Biochemist: The target is a cupin domain-containing protein from Hydrogenothermaceae, possibly just one domain of it, and the binder is a nanobody.

Target: MALKIYPVSEKFSSEKPISEKLIATDNMVVVHFYLKKGQKIPLHASKSDVFVTVLRGKGKFFYGSEEQYELLEIEDSLYYYPEEPHGFEAEEDMIVQAVIAPNPQKKIEL

Starting nanobody: EVQLVESGGGLVQAGGSLRLSCVASGITLGDNIQAWYRQPPGNERDWVATIIVDGTYYADSVKGRFTVSRDNAKNTLYLQMNSLEPEDTATYYCWDLEEIIWGQGTLVTVSS

The predicted pose of the binder on its target:
Amino acid sequence: MALKIYPVSEKFSSEKPISEKLIATDNMVVVHFYLKKGQKIPLHASKSDVFVTVLRGKGKFFYGSEEQYELLEIEDSLYYYPEEPHGFEAEEDMIVQAVIAPNPQKKIEL
Amino acid sequence: EVQLVESGGGLVQAGGSLRLSCVASGITLGDNIQAWYRQPPGNERDWVATIIVDGTYYADSVKGRFTVSRDNAKNTLYLQMNSLEPEDTATYYCWDLEEIIWGQGTLVTVSS
């Protein structure tokens, strides 16, 4: 049966970004990140394709280094290639949906 | 309470080696994504390495010299640092993506 998912507007924390996994299977993860202005998900890398969309607000979306970024606002999307270091920083309170495939927390073959 | 605690920093001569540890409590490091960062004196915090379930990734400046690893039985993340150079001097931090938390850092000083 299909699953309907609603955004949760009260996930922000003044102390740190909050992540909420909405879907996690072997093949994909869908996560919402909630960042108050100035909060950051620092650069990191994985083997997965990563597709991000801004659902609310705007921010800098880093690729390769923090000196390289795209500024995204509501409805903008960005694709990160596998192994590319990436992260993002909120320019205002921001909600980011990330779709990540395959699930980087699961081995491809067991 | 979720906590990451780094240790193993200290003073070492150029060309030397150190192994840093990051012990987690309140979370299981397991299959999550963790990373190491470093903050040189008077500078921004820089990415060093990332570990996932079956891969490791490194910043160009440390590739071939540093190795990130994880011991799930001890719930501990490691950073093996070889062929240390004075520019590796920094406070080193571990970080977990799922909880989005930092450790408090451990200072590494590399003397020439």

Where is the site?

Structural biologist: It spans strand residues such as the target's Phe33 and Ile41, the loop from Pro42 to Lys47, and Pro104, Gln105 and Lys107. Numbering is sequential, without an antibody scheme. All structures and outcomes here are model predictions, plausible but unconfirmed by measurement.

Biochemist: What does aspartate in place of the binder's Gly55, in CDR2, do?

Structural biologist: Predicted binding is improved, making this the current lead. Glycine has no lasting contact, while aspartate grazes the target's Lys47. Opposite charges may help, though neighbouring contacts also shift.

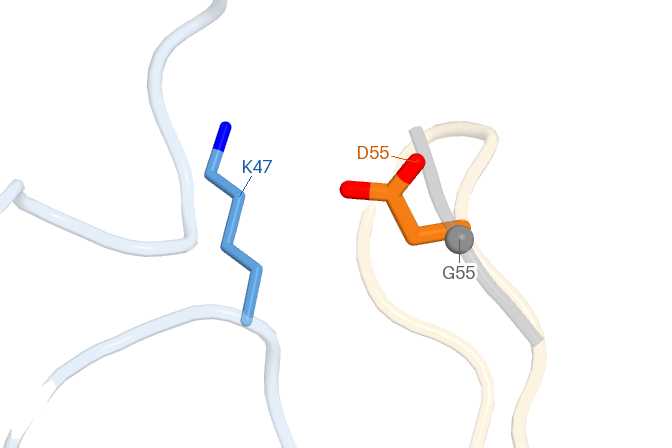
Aspartate in place of Gly55 near Lys47, with the old side chain gray, the new one orange and target residues blue. Only one of the repeated predictions is pictured each time, with dashes for its possible hydrogen bonds; the text counts only contacts that most of the models share.

Biochemist: Next come leucine in place of Asp31 in CDR1, isoleucine in place of Thr50 and threonine in place of Ile52 in CDR2.

Structural biologist: Computed binding goes down sharply. Ile50 rests against the target's His44, but position 31 loses its backbone hydrogen bond to the target's Gln105. Thr52 keeps only the target's Ser46, giving up Pro104 and Gln105. No single mutation can be blamed.

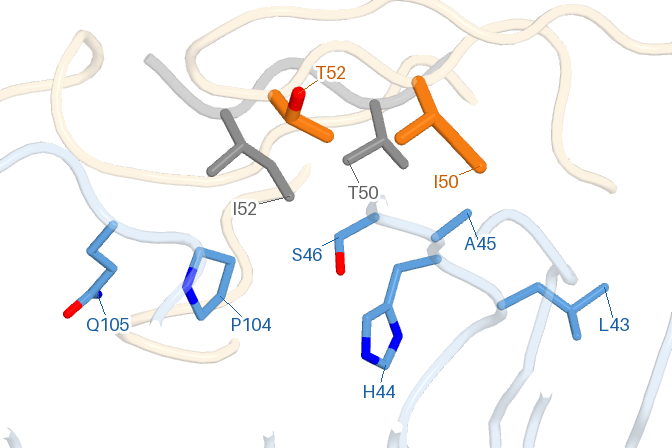
Isoleucine in place of Thr50 and threonine in place of Ile52, with target His44, Ser46, Pro104 and Gln105.

Biochemist: And methionine in place of Glu98, in CDR3?

Structural biologist: That reduces predicted binding. Glutamate forms a salt bridge with the target's Lys21 and a hydrogen bond with its Gln105. Methionine merely brushes its Ser19 and Lys21, and may be a poor fit for this polar spot.

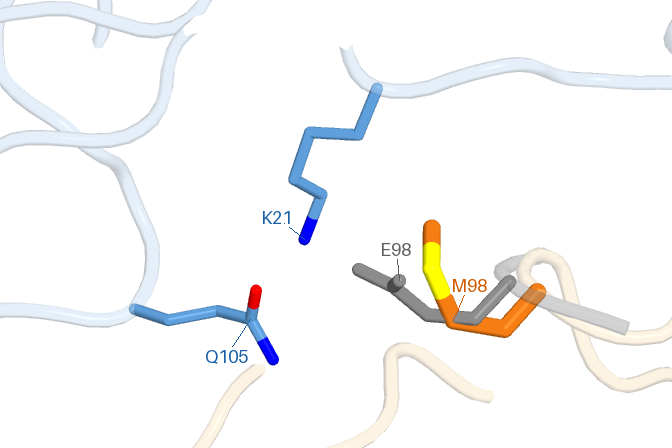
Methionine in place of Glu98, with target Lys21 and Gln105.

Biochemist: What about glutamate in place of Asp54, arginine in place of Tyr57 and aspartate in place of Glu99?

Structural biologist: Predicted binding is greatly reduced. Arg57 gains a salt bridge to the target's Glu83, but loses tyrosine's contact with Ser46 and hydrogen bond to the Lys47 backbone. Position 54 loses its salt bridge to the target's Lys107, while 99 keeps its backbone bond to the target's Lys16. The new charge pair evidently cannot rescue the combination.

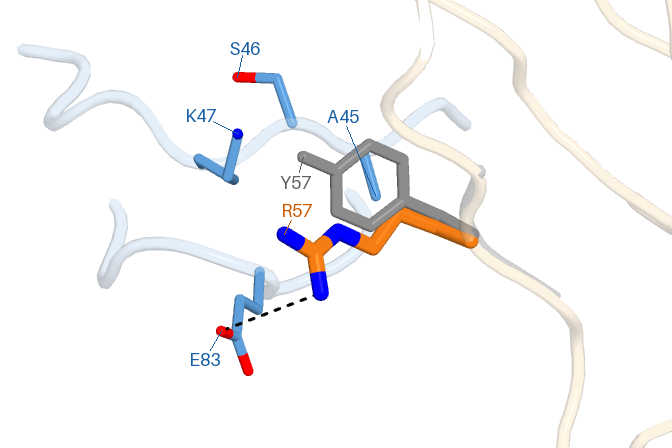
Arginine in place of Tyr57, with target Ala45, Ser46, Lys47 and Glu83.

Biochemist: Suppose we take valine in place of Ile33, valine in place of Ile52 and phenylalanine in place of Tyr57.

Structural biologist: Computed binding goes up, and all three enter the current lead. Both valines keep the isoleucines' contacts. Phe57 loses the hydrogen bond but lies against the target's Ala45, Ser46, Lys47 and Glu83, suggesting that the ring matters more than the hydroxyl. The binder's Ile100 also gains the target's Ile18 and Ser19. Credit belongs to the set.

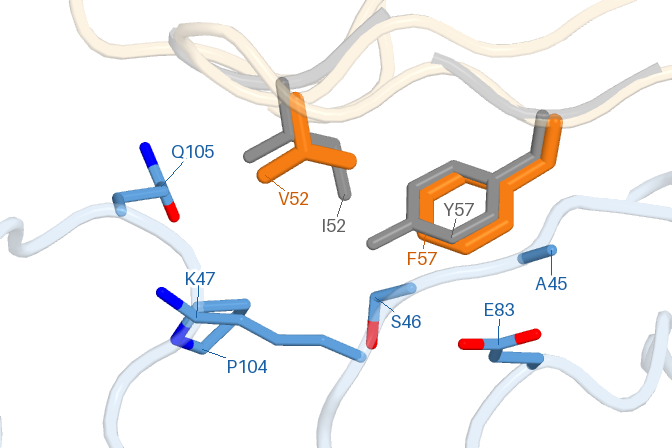
Phenylalanine in place of Tyr57 and valine in place of Ile52, with target Ala45 to Lys47, Glu83, Pro104 and Gln105.

Biochemist: Now aspartate in place of Val53, asparagine in place of Phe57 and histidine in place of Leu97?

Structural biologist: Together they reduce predicted binding heavily. Asp53 still touches the target's Gln105, and His97 gains a hydrogen bond to its His44. But Asn57 retains only the target's Ala45, so losing the broad ring plausibly contributes.

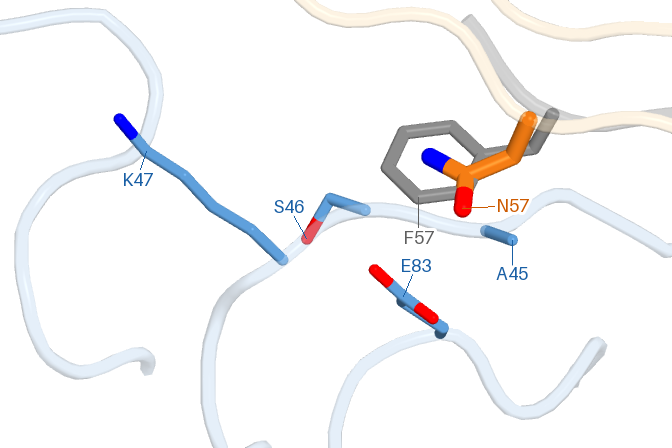
Asparagine in place of Phe57, with target Ala45, Ser46, Lys47 and Glu83.

Biochemist: How does glutamine in place of the binder's Val33 fare?

Structural biologist: Predicted binding is essentially unchanged, so valine stays. Both touch the target's Gln105, and the amide adds no hydrogen bond.

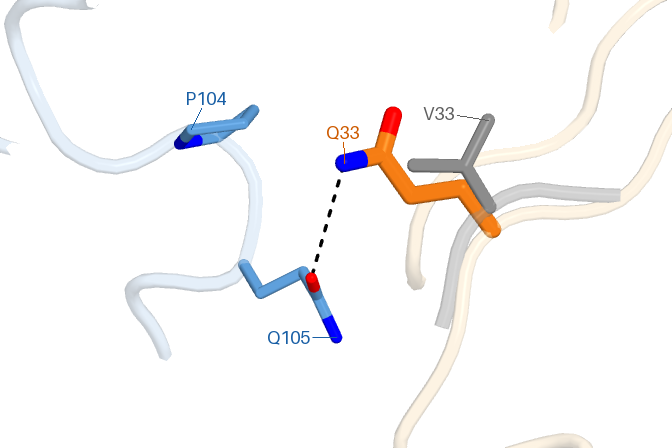
Glutamine in place of Val33, with target Pro104 and Gln105.

Biochemist: And alanine in place of Val53?

Structural biologist: This improves predicted binding and joins the current lead. Alanine still meets the target's Gln105, while the binder's Asp31 trades its backbone bond to that residue for a salt bridge with the target's Lys107. Less bulk may let the loops settle differently.

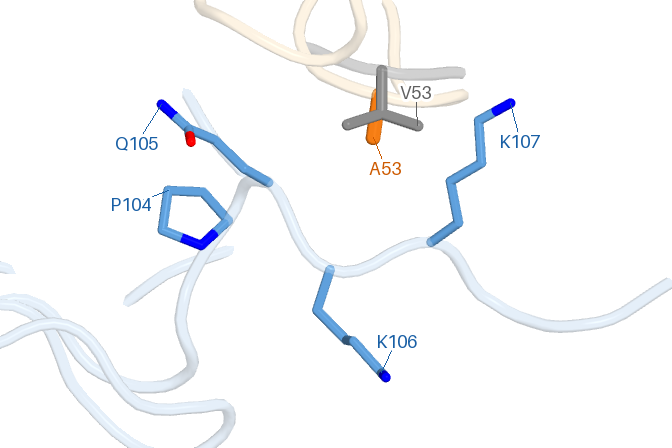
Alanine in place of Val53, with target Pro104 to Lys107.

Biochemist: What happens with arginine in place of Asn32, in CDR1?

Structural biologist: Computed binding holds about level, and asparagine remains. Arginine leans on the target's Gln105 where asparagine hydrogen-bonds to it, apparently an even exchange.

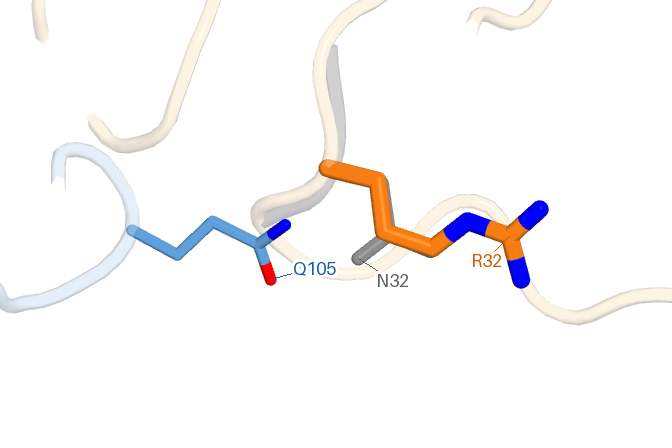
Arginine in place of Asn32, with target Gln105.

Biochemist: Take leucine in place of the binder's Val33.

Structural biologist: Up goes computed binding, giving a new current lead. Valine by now only skims the target's His44 and Gln105, whereas leucine sits against His44. Since glutamine brings no gain, reach combined with a nonpolar tip probably matters.

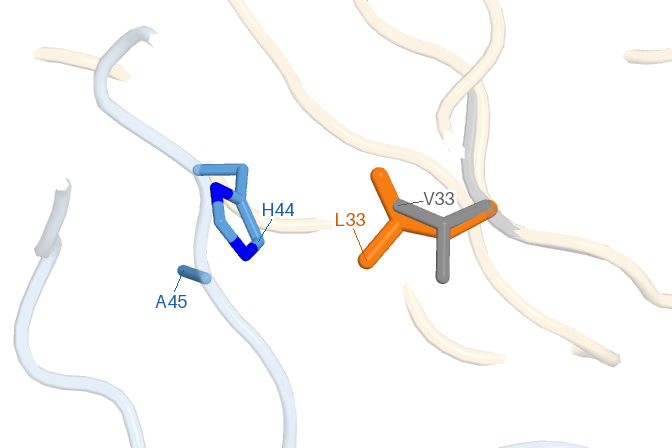
Leucine in place of Val33, with target His44 and Ala45.

Biochemist: What about lysine in place of Thr50?

Structural biologist: Predicted binding is severely reduced, with no reliable placement of the nanobody. Threonine hydrogen-bonds to the backbone of the target's Ala45. A long, charged chain may not fit there, but without a trustworthy complex that remains inference.

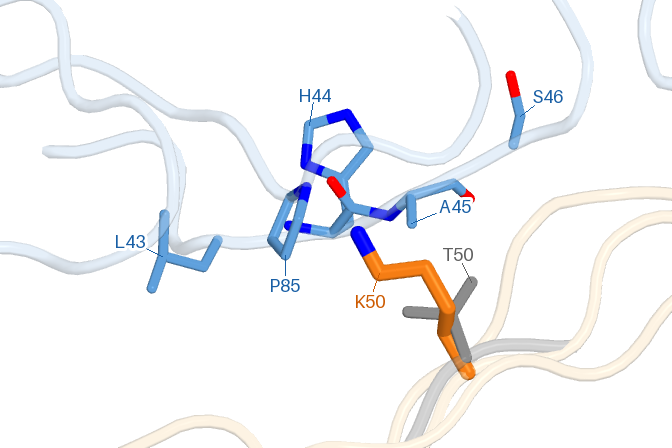
Lysine in place of Thr50, overlaid on the earlier design's pose, with target Leu43 to Ser46 and Pro85.

Biochemist: This step has tryptophan in place of Thr50, valine in place of Phe57 and glutamine in place of Ile100.

Structural biologist: Computed binding goes far down. Trp50 contacts the target's Leu43 to Ala45 and Pro85, hydrogen-bonding to the Leu43 backbone instead of Ala45. Yet Val57 has no persistent contact, and Gln100 keeps only the target's Pro17, losing Ile18, Ser19, Phe33 and Ile41. Those packing losses may outweigh what tryptophan adds.

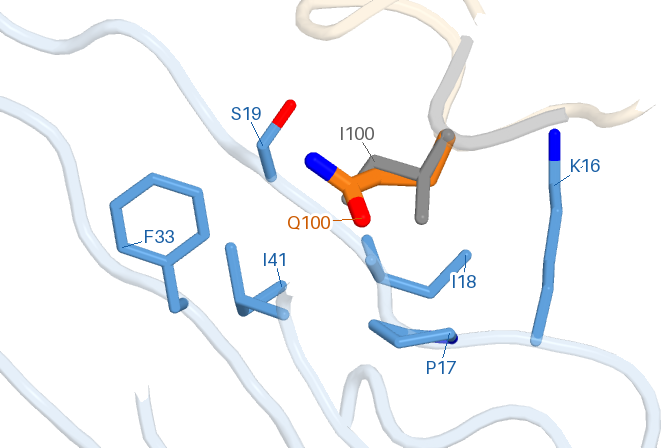
Glutamine in place of Ile100, with target Pro17, Ile18, Ser19, Phe33 and Ile41.

Biochemist: And proline in place of Ala53?

Structural biologist: Predicted binding is reduced. Proline keeps the contact with the target's Gln105, but the binder's Asp31, Asn32 and Val52 lose their links to the target's Lys107, Gln105 and Ser46, respectively. Its rigid ring may reposition the loops.

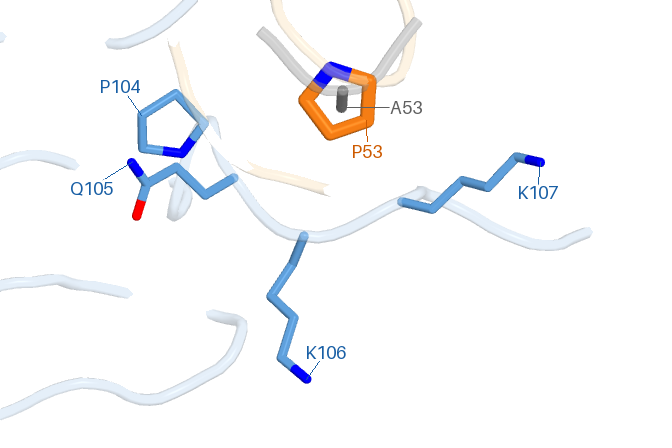
Proline in place of Ala53, with target Pro104 to Lys107.

Biochemist: How about tyrosine in place of Asp54?

Structural biologist: It leaves computed binding much the same, and is not kept. Aspartate's salt bridge to the target's Lys107 disappears and tyrosine finds no stable partner, so that bridge seems dispensable.

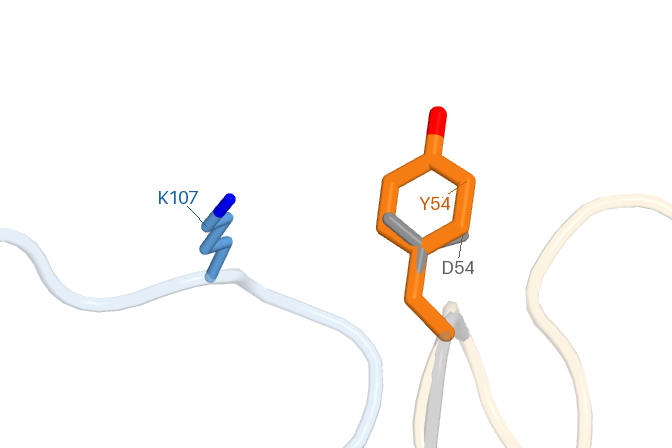
Tyrosine in place of Asp54, with target Lys107.

Biochemist: What does proline in place of Glu98 do?

Structural biologist: Predicted binding is about unchanged, so glutamate stays. Proline loses the salt bridge to the target's Lys21 but preserves the backbone hydrogen bond to its Ser19. Charge alone therefore cannot explain methionine's cost; backbone shape may matter.

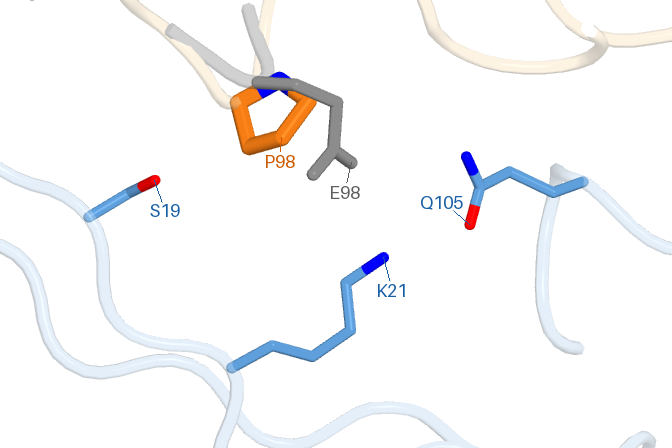
Proline in place of Glu98, with target Ser19, Lys21 and Gln105.

Biochemist: Consider isoleucine in place of the binder's Leu33, leucine in place of Glu98 and valine in place of Ile100.

Structural biologist: The drop in computed binding is large. Ile33 scarcely reaches the target's His44. Leu98 keeps the bond to the target's Ser19 but loses the bridge to Lys21, and Val100 retains only the target's Pro17. Poorer packing is a likely cause, though the mutations cannot be separated.

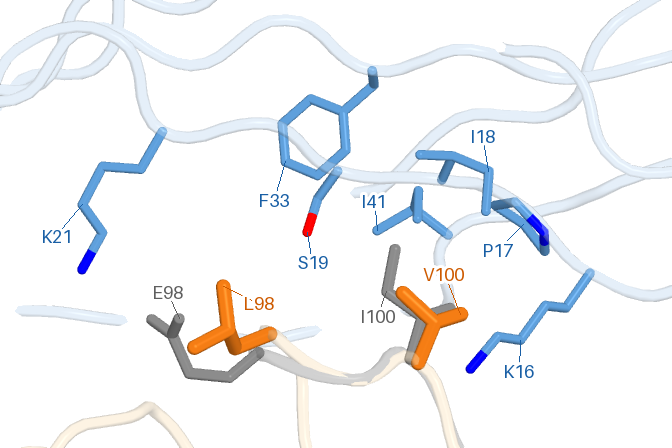
Valine in place of Ile100 and leucine in place of Glu98, with target Pro17, Ser19, Lys21, Phe33 and Ile41.

Biochemist: Which design comes out best overall?

Structural biologist: The one carrying Leu33, Val52, Ala53, Asp55 and Phe57. Its predicted binding is greatly improved over the start, and its interface is modelled with confidence.

Final nanobody: EVQLVESGGGLVQAGGSLRLSCVASGITLGDNLQAWYRQPPGNERDWVATIVADDTFYADSVKGRFTVSRDNAKNTLYLQMNSLEPEDTATYYCWDLEEIIWGQGTLVTVSS

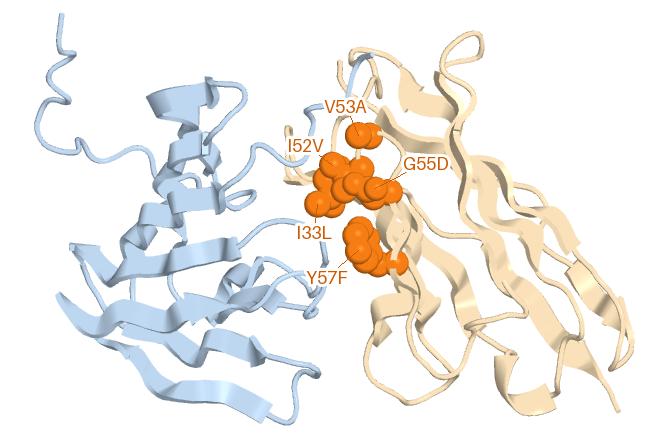
The whole final complex, with the target pale blue, the binder pale orange and side chains that differ from the start as orange spheres.

Biochemist: So what does this target want from a binder?

Structural biologist: The predictions favor close nonpolar packing: leucine at binder position 33 against the target's His44, an aromatic ring at 57 over its Ala45 to Lys47, and isoleucine at 100 reaching its Phe33 and Ile41. The binder's Tyr37, Trp47, Trp95 and Trp102, never varied, cover the target's Ile41 to Ala45.

In CDR2 they favor threonine at 50 for its hydrogen bond, valine at 52, a small alanine at 53 and aspartate at 55, which ends up paired with the target's Lys47. Other acidic residues also meet target lysines, but the bridges from 54 and 98 can each be lost without a clear predicted cost.

They argue against lysine at 50, proline at 53 and methionine at 98. Losing the ring at 57 or replacing Ile100 also looks risky, although that evidence comes only from combined mutations.